Q: The target is the protein component of ribonuclease P from Bacillota: MKQYESLKKSGDFSLVYHQGQSKANRQLVMYIRENGLGKNRLGISVSKKIGNSVVRHRLTRVIREVYRLNKEELIQGLDIVVIARGGAKGKGYEDLKGSFFHLAGLHKIVKK

The starting binder is a nanobody, numbered sequentially along its chain: DVQLQASGGGSVQAGGSLRLSCVASQNIVDWAPMGWYRQVPGSQRERVALIVDDKTIYAGSVEGRFTISRDNAKNSIYLQMNNLKPEDSAVYYCRADAETPYWGQGTQVTVSS

Structure prediction before any mutation:
């Protein structure tokens, strides 16, 4: 079972938002910031306007699974925050994987 | 292509208030990170305020005095600037981050003693 490291402290989220770079598409916003740790950490936020807690928890689980199964495709040393937007509502694994890696490509953080 | 139009700058005495507006030509405010930046001559633009989803982040020098907000129906963001100080004098720019950054034209804020 693949594991991943989470971005857990609110101060770490704030630092990524304050100092990081962002890209967005219709489904997701992605912030990245170099962390100096030699490893990646992921934070996930789902907009409250997308739906109730059941809908938001489902989106969180799907995005978490996209990252967990594909994280070896990314360069290391980044704090990554992914925010699900209205366009993510009702999307499944393959759509959200496509959206995630679209933004990762724009950030130039996908391994060659 | 997205155009951003910033307005609401002007001259005000120290302690006064101004409200800046930024209107986008397309429906971007609902989904893109948006922010206000400022620049004095000879310096780099600095981030003053950011709004992303439900979260707002401020530069320490303006926290408690400035408030960023958005109105999705008007496709606009705002910066309410209270208790203005002479050091807040700058050209203020709005910015939107999509697949590429979009910048508004600047609006001058001048705060006199």
């Amino acid at each position: 079972m693949k594991q991943y490291e989470s971005l857990k402290k609110s101060g770490d989220f704030s630092l990524v938002y304050h100092q990081g770079q962002s890209k967005a598409n219709r489904q997701l916003v992605m912030y990245i910031r170099e962390n100096g740790l030699g490893k990646n950490r992921l934070g996930i936020s789902v907009s409250k306007k997308i739906g109730n807690s059941v809908v938001r928890h489902r989106l969180t689980r799907v995005i978490r699974e996209v990252y967990r199964l594909n994280k070896e495709e990314l360069i290391q040393g980044l704090d990554i925050v992914v925010i699900a937007r209205g366009g993510a509502k009702g999307k499944g694994y393959e759509d959200l994987k496509g959206s995630f890696f679209h933004l990762a490509g724009l950030h130039k953080i996908v391994k060659k | 292509d997205v155009q951003l139009q910033a307005s609401g700058g002007g001259s005000v005495q120290a302690g006064g208030s101004l409200r800046l507006s930024c209107v986008a030509s397309q429906n971007i405010v609902d989904w893109a990170p948006m922010g206000w930046y400022r620049q004095v001559p000879g310096s780099q633009r600095e981030r003053v305020a950011l709004i992303v989803d439900d979260k707002t982040i401020y530069a320490g020098s303006v926290e408690g005095r400035f408030t960023i907000s958005r109105d999705n129906a008007k496709n606009s963001i705002y910066l309410q600037m209270n208790n203005l100080k002479p050091e807040d004098s700058a050209v203020y720019y709005c910015r939107a981050d999509a697949e590429t950054p979009y910048w508004g034209q600047g609006t001058q804020v001048t705060v006199s003693s």

Where do they meet?

A: The binder's CDR1 and CDR3 lie along a target strand, around S22 to N25. CDR2 reaches the target's helical Y17 and H18, strand residue Y31 and loop residue S47. All structures and outcomes here are computed predictions, untested by experiment. Each candidate is built on the best design so far, the incumbent, and compared with it.

Q: Take L to W at position 50 with Y to A at 58, both in CDR2. L50 rests against target Y17 and Y31, while Y58 grazes target H18. What happens?

A: The modelled interface improves, and both mutations enter the incumbent. W50 hydrogen-bonds to target Y17's backbone and lies against H18, A58 has no lasting contact, and binder W31 gains target R26. Tryptophan's ring NH, which leucine lacks, may help, though neither mutation is tested alone.

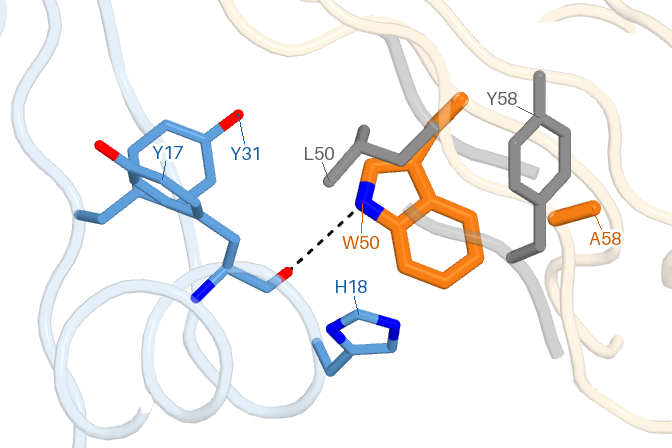
Mutations at 50 and 58 near target Y17, H18 and Y31, with old side chains gray, new ones orange and target residues blue. Throughout, dashed lines are the polar contacts of just the one model drawn; the text counts only contacts that most of the models share.

Q: What about V to I at position 52, where valine sits against target Y17 and Y31?

A: The modelled interface deteriorates. Isoleucine touches the same tyrosines, so contacts alone don't explain it; the extra carbon may crowd a snug spot.

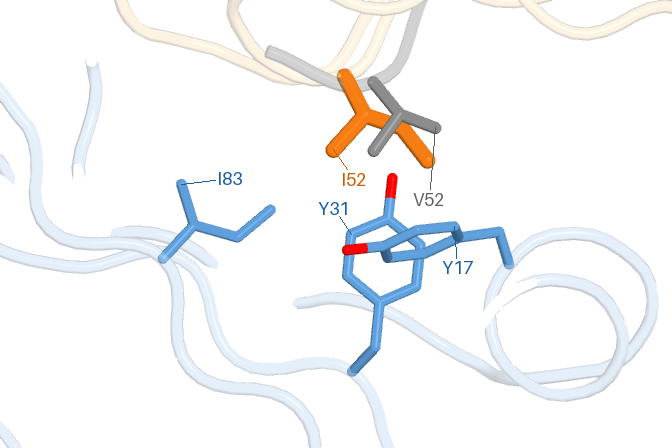
V to I at 52, with target Y17, Y31 and I83.

Q: And I to Y at position 51, which only brushes target Y31?

A: The modelled interface is essentially unchanged, so the incumbent stays. Tyrosine is just as marginal, suggesting this side chain contributes little.

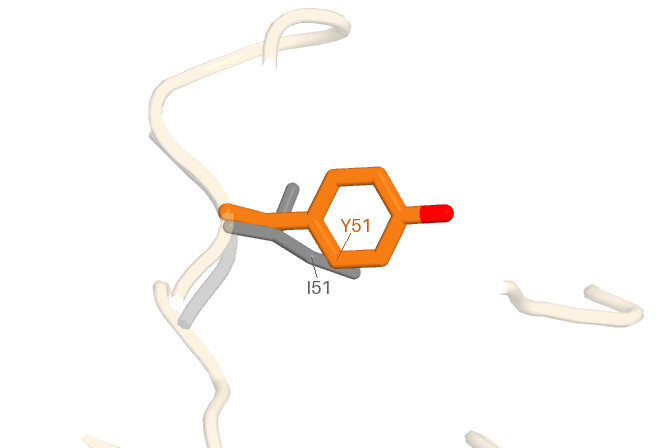
I to Y at 51, with no target residue near enough to draw.

Q: D53 in CDR2 lies against target S47 and I83. How does D to R at position 53 fare?

A: The modelled interface deteriorates sharply, and no reliable pose emerges. A long, positive side chain probably suits this spot poorly, with target K48 and R85 nearby.

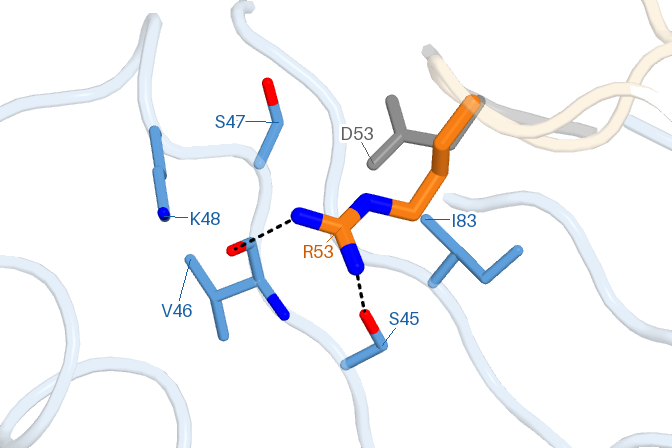
D to R at 53, with target S45 through K48 and I83.

Q: Suppose D to P at position 53 accompanies W to H at 31, where CDR1's tryptophan covers target A24, N25 and R26?

A: There is a large deterioration in the modelled interface. H31 now meets target S47 and R85, and P53 meets Y17 and I83. Losing either the broad ring or the carboxylate could be responsible.

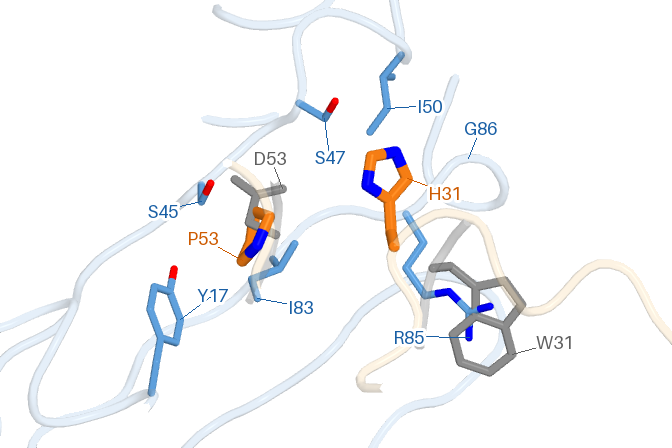
Mutations at 31 and 53, superimposed near target Y17, S47, I83 and R85.

Q: In CDR3, E99 pairs its backbone with target A24 and touches H102 and L106. What does E to D at position 99 do?

A: The modelled interface deteriorates severely, leaving no trustworthy pose. The charge is the same, so glutamate's extra reach probably matters.

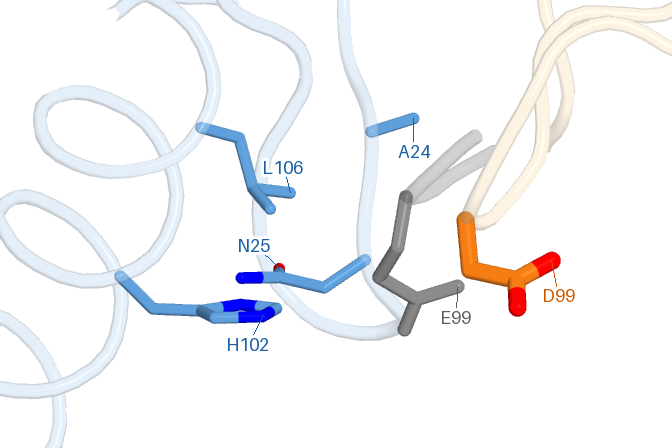
E to D at 99, with target A24, N25, H102 and L106.

Q: And I to A at position 57, which leans on target H18?

A: The modelled interface deteriorates greatly, and the binder's placement becomes uncertain. A methyl group is presumably too small to cover the histidine.

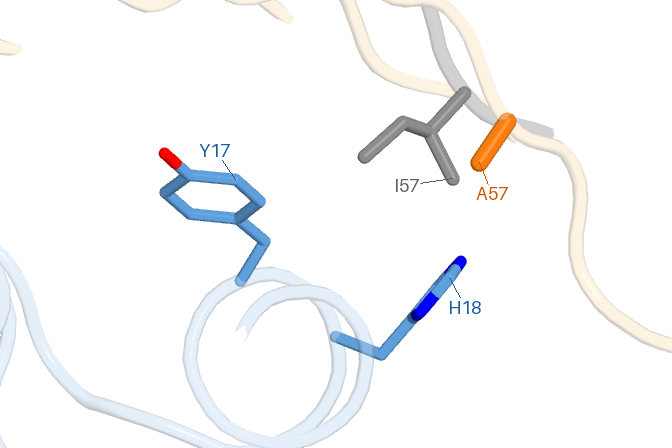
I to A at 57, with target Y17 and H18.

Q: Consider A to S at position 32, which has no steady contact, plus D to E at 53, beside target S47 and I83.

A: The modelled interface deteriorates markedly. The pose shifts: E53 keeps target I83 and hydrogen-bonds to S45, while CDR1 loses its hold on target N25, R26 and R85. The longer acid may displace the binder, but S32 could contribute.

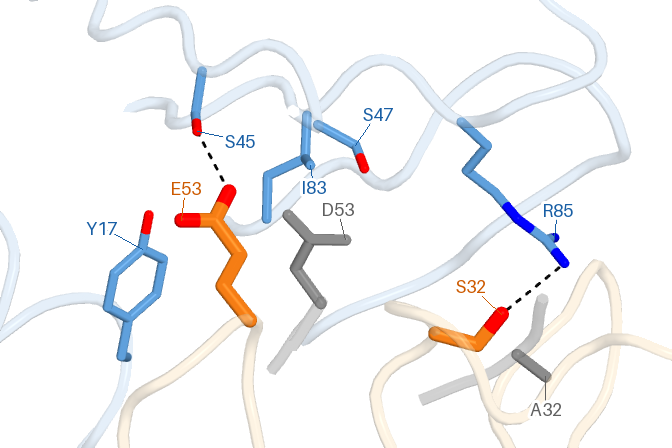
Mutations at 32 and 53, with target S45, S47, I83 and R85.

Q: How about V to R at position 52, against target Y17 and Y31?

A: A steep deterioration of the modelled interface follows, with no dependable pose. As with isoleucine, size is a plausible cause, here compounded by burying a charge.

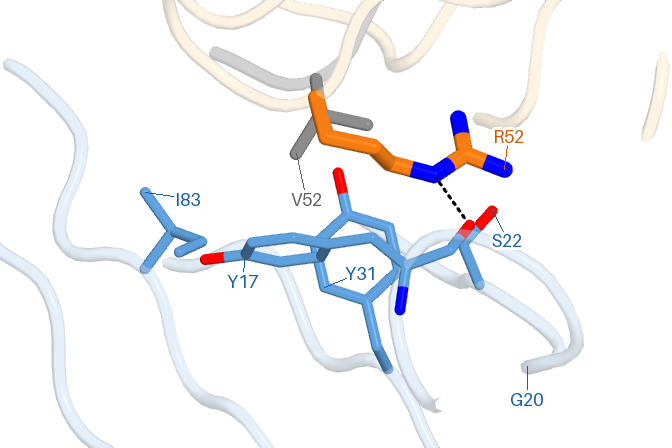
V to R at 52, with target Y17, S22, Y31 and I83.

Q: What comes of I to F at position 57, next to target H18?

A: The modelled interface improves, and F57 joins the incumbent. It contacts both target Y17 and H18, and binder D30 gains a salt bridge to target K49. Given alanine's result, a broad hydrophobic surface seems to suit these two rings.

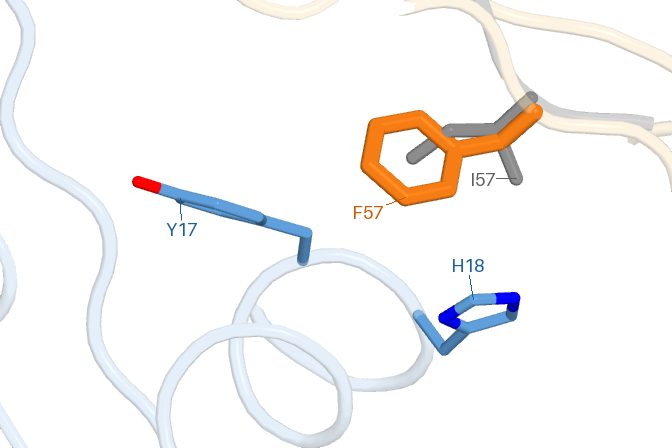
I to F at 57, with target Y17 and H18.

Q: CDR3's D97 hydrogen-bonds to target S22. What about D to G at position 97?

A: The modelled interface deteriorates heavily. Glycine merely grazes target A24, and binder A98 loses its backbone bond to that residue. Aspartate may hold the loop in register with the strand.

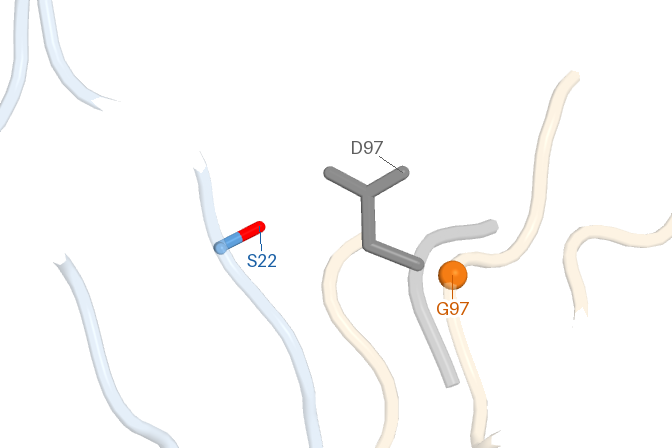
D to G at 97, with target S22.

Q: D30 in CDR1 has the salt bridge to target K49 and a backbone bond to target R85. And D to E at position 30?

A: The modelled interface holds steady, as does the incumbent. E30 keeps the backbone bond but drops the salt bridge, which therefore seems dispensable.

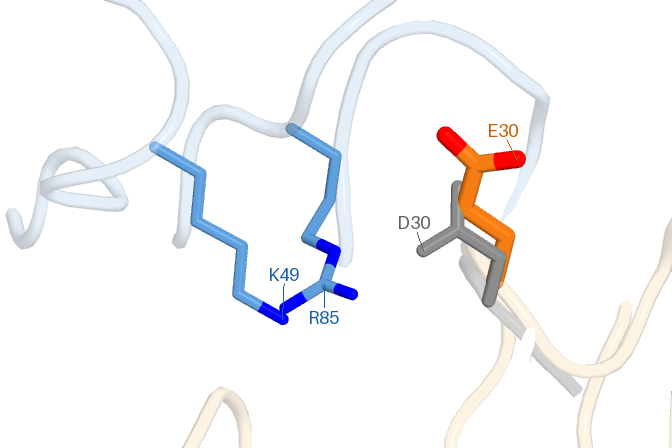
D to E at 30, with target K49 and R85.

Q: What of V to Y at position 52, beside target Y17 and Y31?

A: The modelled interface deteriorates drastically, without a credible pose. Every larger replacement fares worse than valine, which points to limited room.

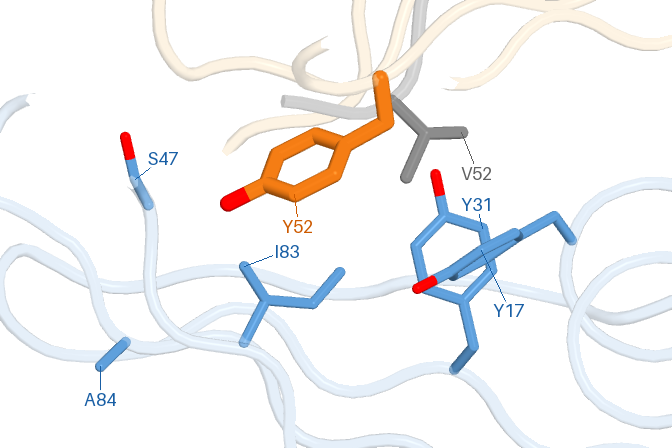
V to Y at 52, with target Y17, Y31, S47 and I83.

Q: Take D to K at position 30, the partner of target K49 and R85, with A to P at 58, which skims target H18.

A: The modelled interface deteriorates substantially. The binder shifts, K30 only brushes target S47 and K49, and P58 has no stable contact. Binder W31 leaves target A24 to R26 for R85. Charge repulsion or proline's constraint on the backbone could be the cause.

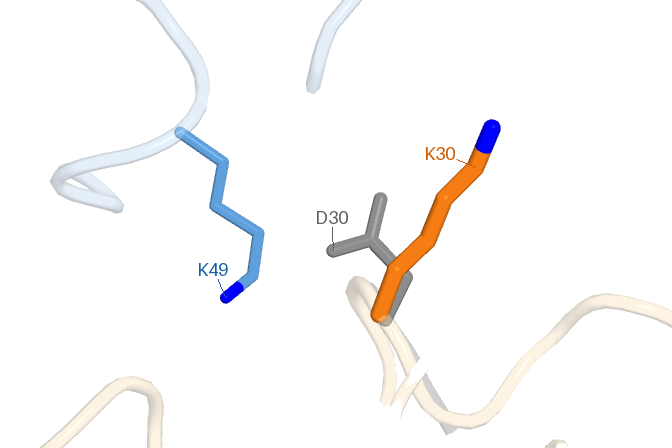
D to K at 30, superimposed near target K49.

Q: And P to Y at position 33 in CDR1, where proline nestles against target V29 and Y31?

A: The modelled interface deteriorates sharply, and no pose is convincing. Tyrosine may be too bulky, and the loop also loses proline's rigidity.

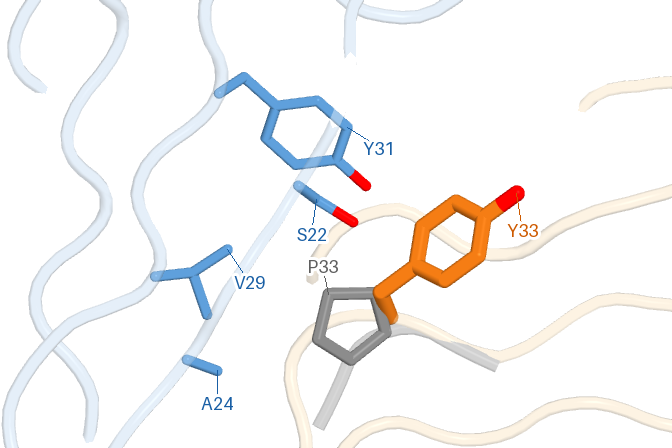
P to Y at 33, superimposed near target S22, A24, V29 and Y31.

Q: P101 in CDR3 makes no lasting target contact. What does P to Y at position 101 bring?

A: The modelled interface improves, so Y101 is carried forward. It hydrogen-bonds to target S22's backbone and lies along K23, probably extending the loop's grip on the strand.

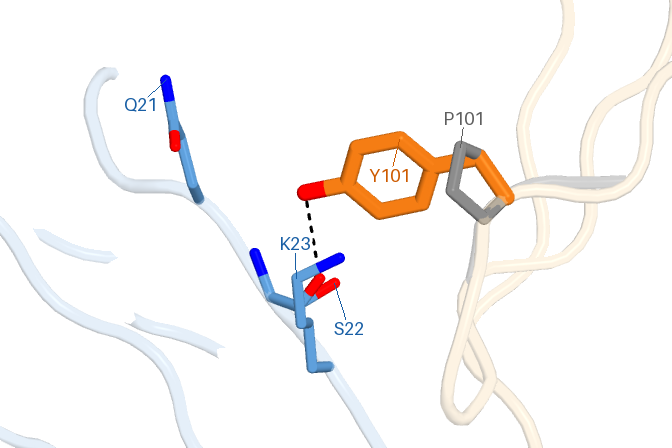
P to Y at 101, with target Q21, S22 and K23.

Q: What about D to E at position 97, which both hydrogen-bonds to and rests on target S22?

A: The modelled interface deteriorates, though less than with glycine. E97 keeps the bond but loses the close packing, suggesting that aspartate's length fits best.

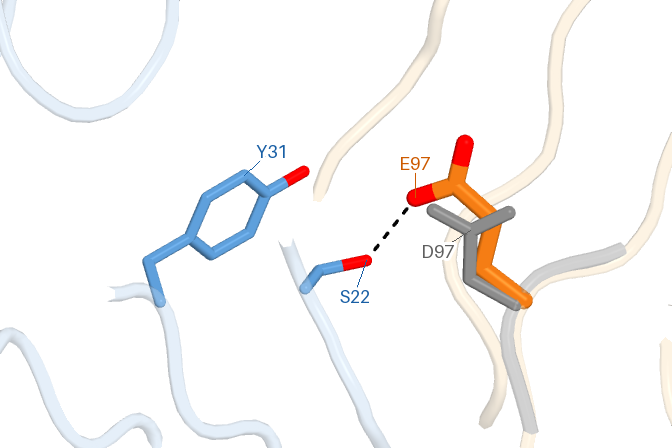
D to E at 97, with target S22 and Y31.

Q: Consider P to L at position 33 with D to S at 53. P33 touches target V29; D53 hydrogen-bonds to target S47, contacts I83 and forms a salt bridge with R85.

A: The modelled interface deteriorates by a wide margin. L33 moves to target Y31, S53 scarcely reaches S47 and I83, and binder W50 loses its bond to target Y17. The missing salt bridge may matter, but so may the lost proline.

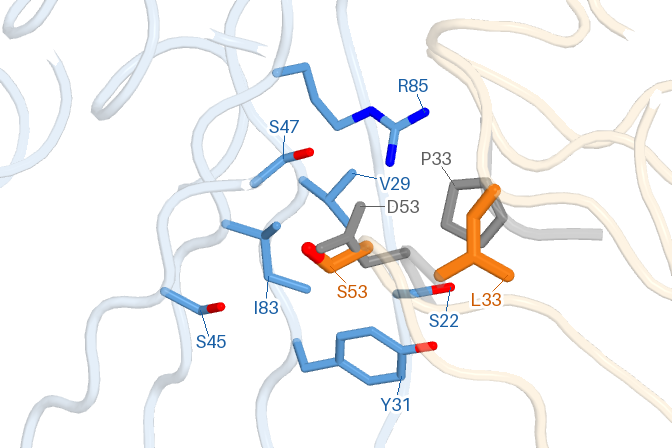
Mutations at 33 and 53, with target V29, Y31, S47, I83 and R85.

Q: And W to F at position 31, over target A24, N25 and R26?

A: The modelled interface is about the same, and the incumbent stands. F31 retains target N25 and R26, although binder Y101 slips off target K23. A smaller hydrophobic ring apparently suffices.

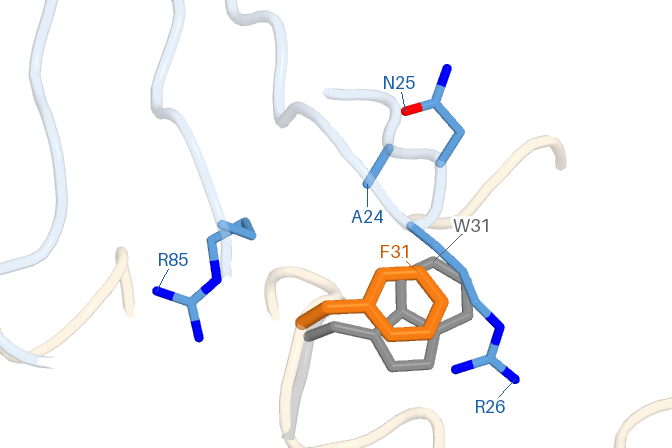
W to F at 31, with target A24, N25, R26 and R85.

Q: Which design is best overall?

A: The one carrying W50, F57, A58 and Y101. Its modelled interface is confidently predicted and greatly improved over the start: DVQLQASGGGSVQAGGSLRLSCVASQNIVDWAPMGWYRQVPGSQRERVAWIVDDKTFAAGSVEGRFTISRDNAKNSIYLQMNNLKPEDSAVYYCRADAETYYWGQGTQVTVSS

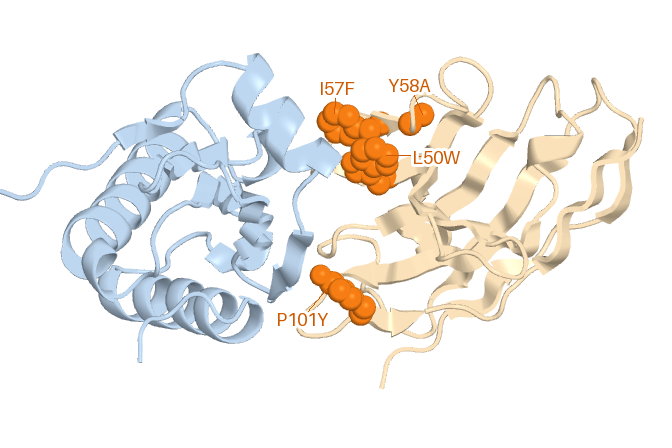
The final complex, with target pale blue, binder pale orange and mutated side chains as orange spheres.

Q: What does this target want from a binder?

A: The predictions favor aromatic cover for target Y17 and H18, supplied by binder F57 and W50, and compact residues against target Y31 and V29, supplied by V52 and P33. Along the target strand, they favor a short acid at binder position 97, tyrosine at 101, tryptophan or phenylalanine at 31, and backbone pairing from 98 and 99, with glutamate at 99 reaching target H102 and L106. Aspartate at binder 53 suits target S47 and R85, although only arginine is tested there alone.

They argue against extra bulk at binder positions 33 and 52, positive charge at 53, shortening 57 or 99, and changing the side chain's length at 97.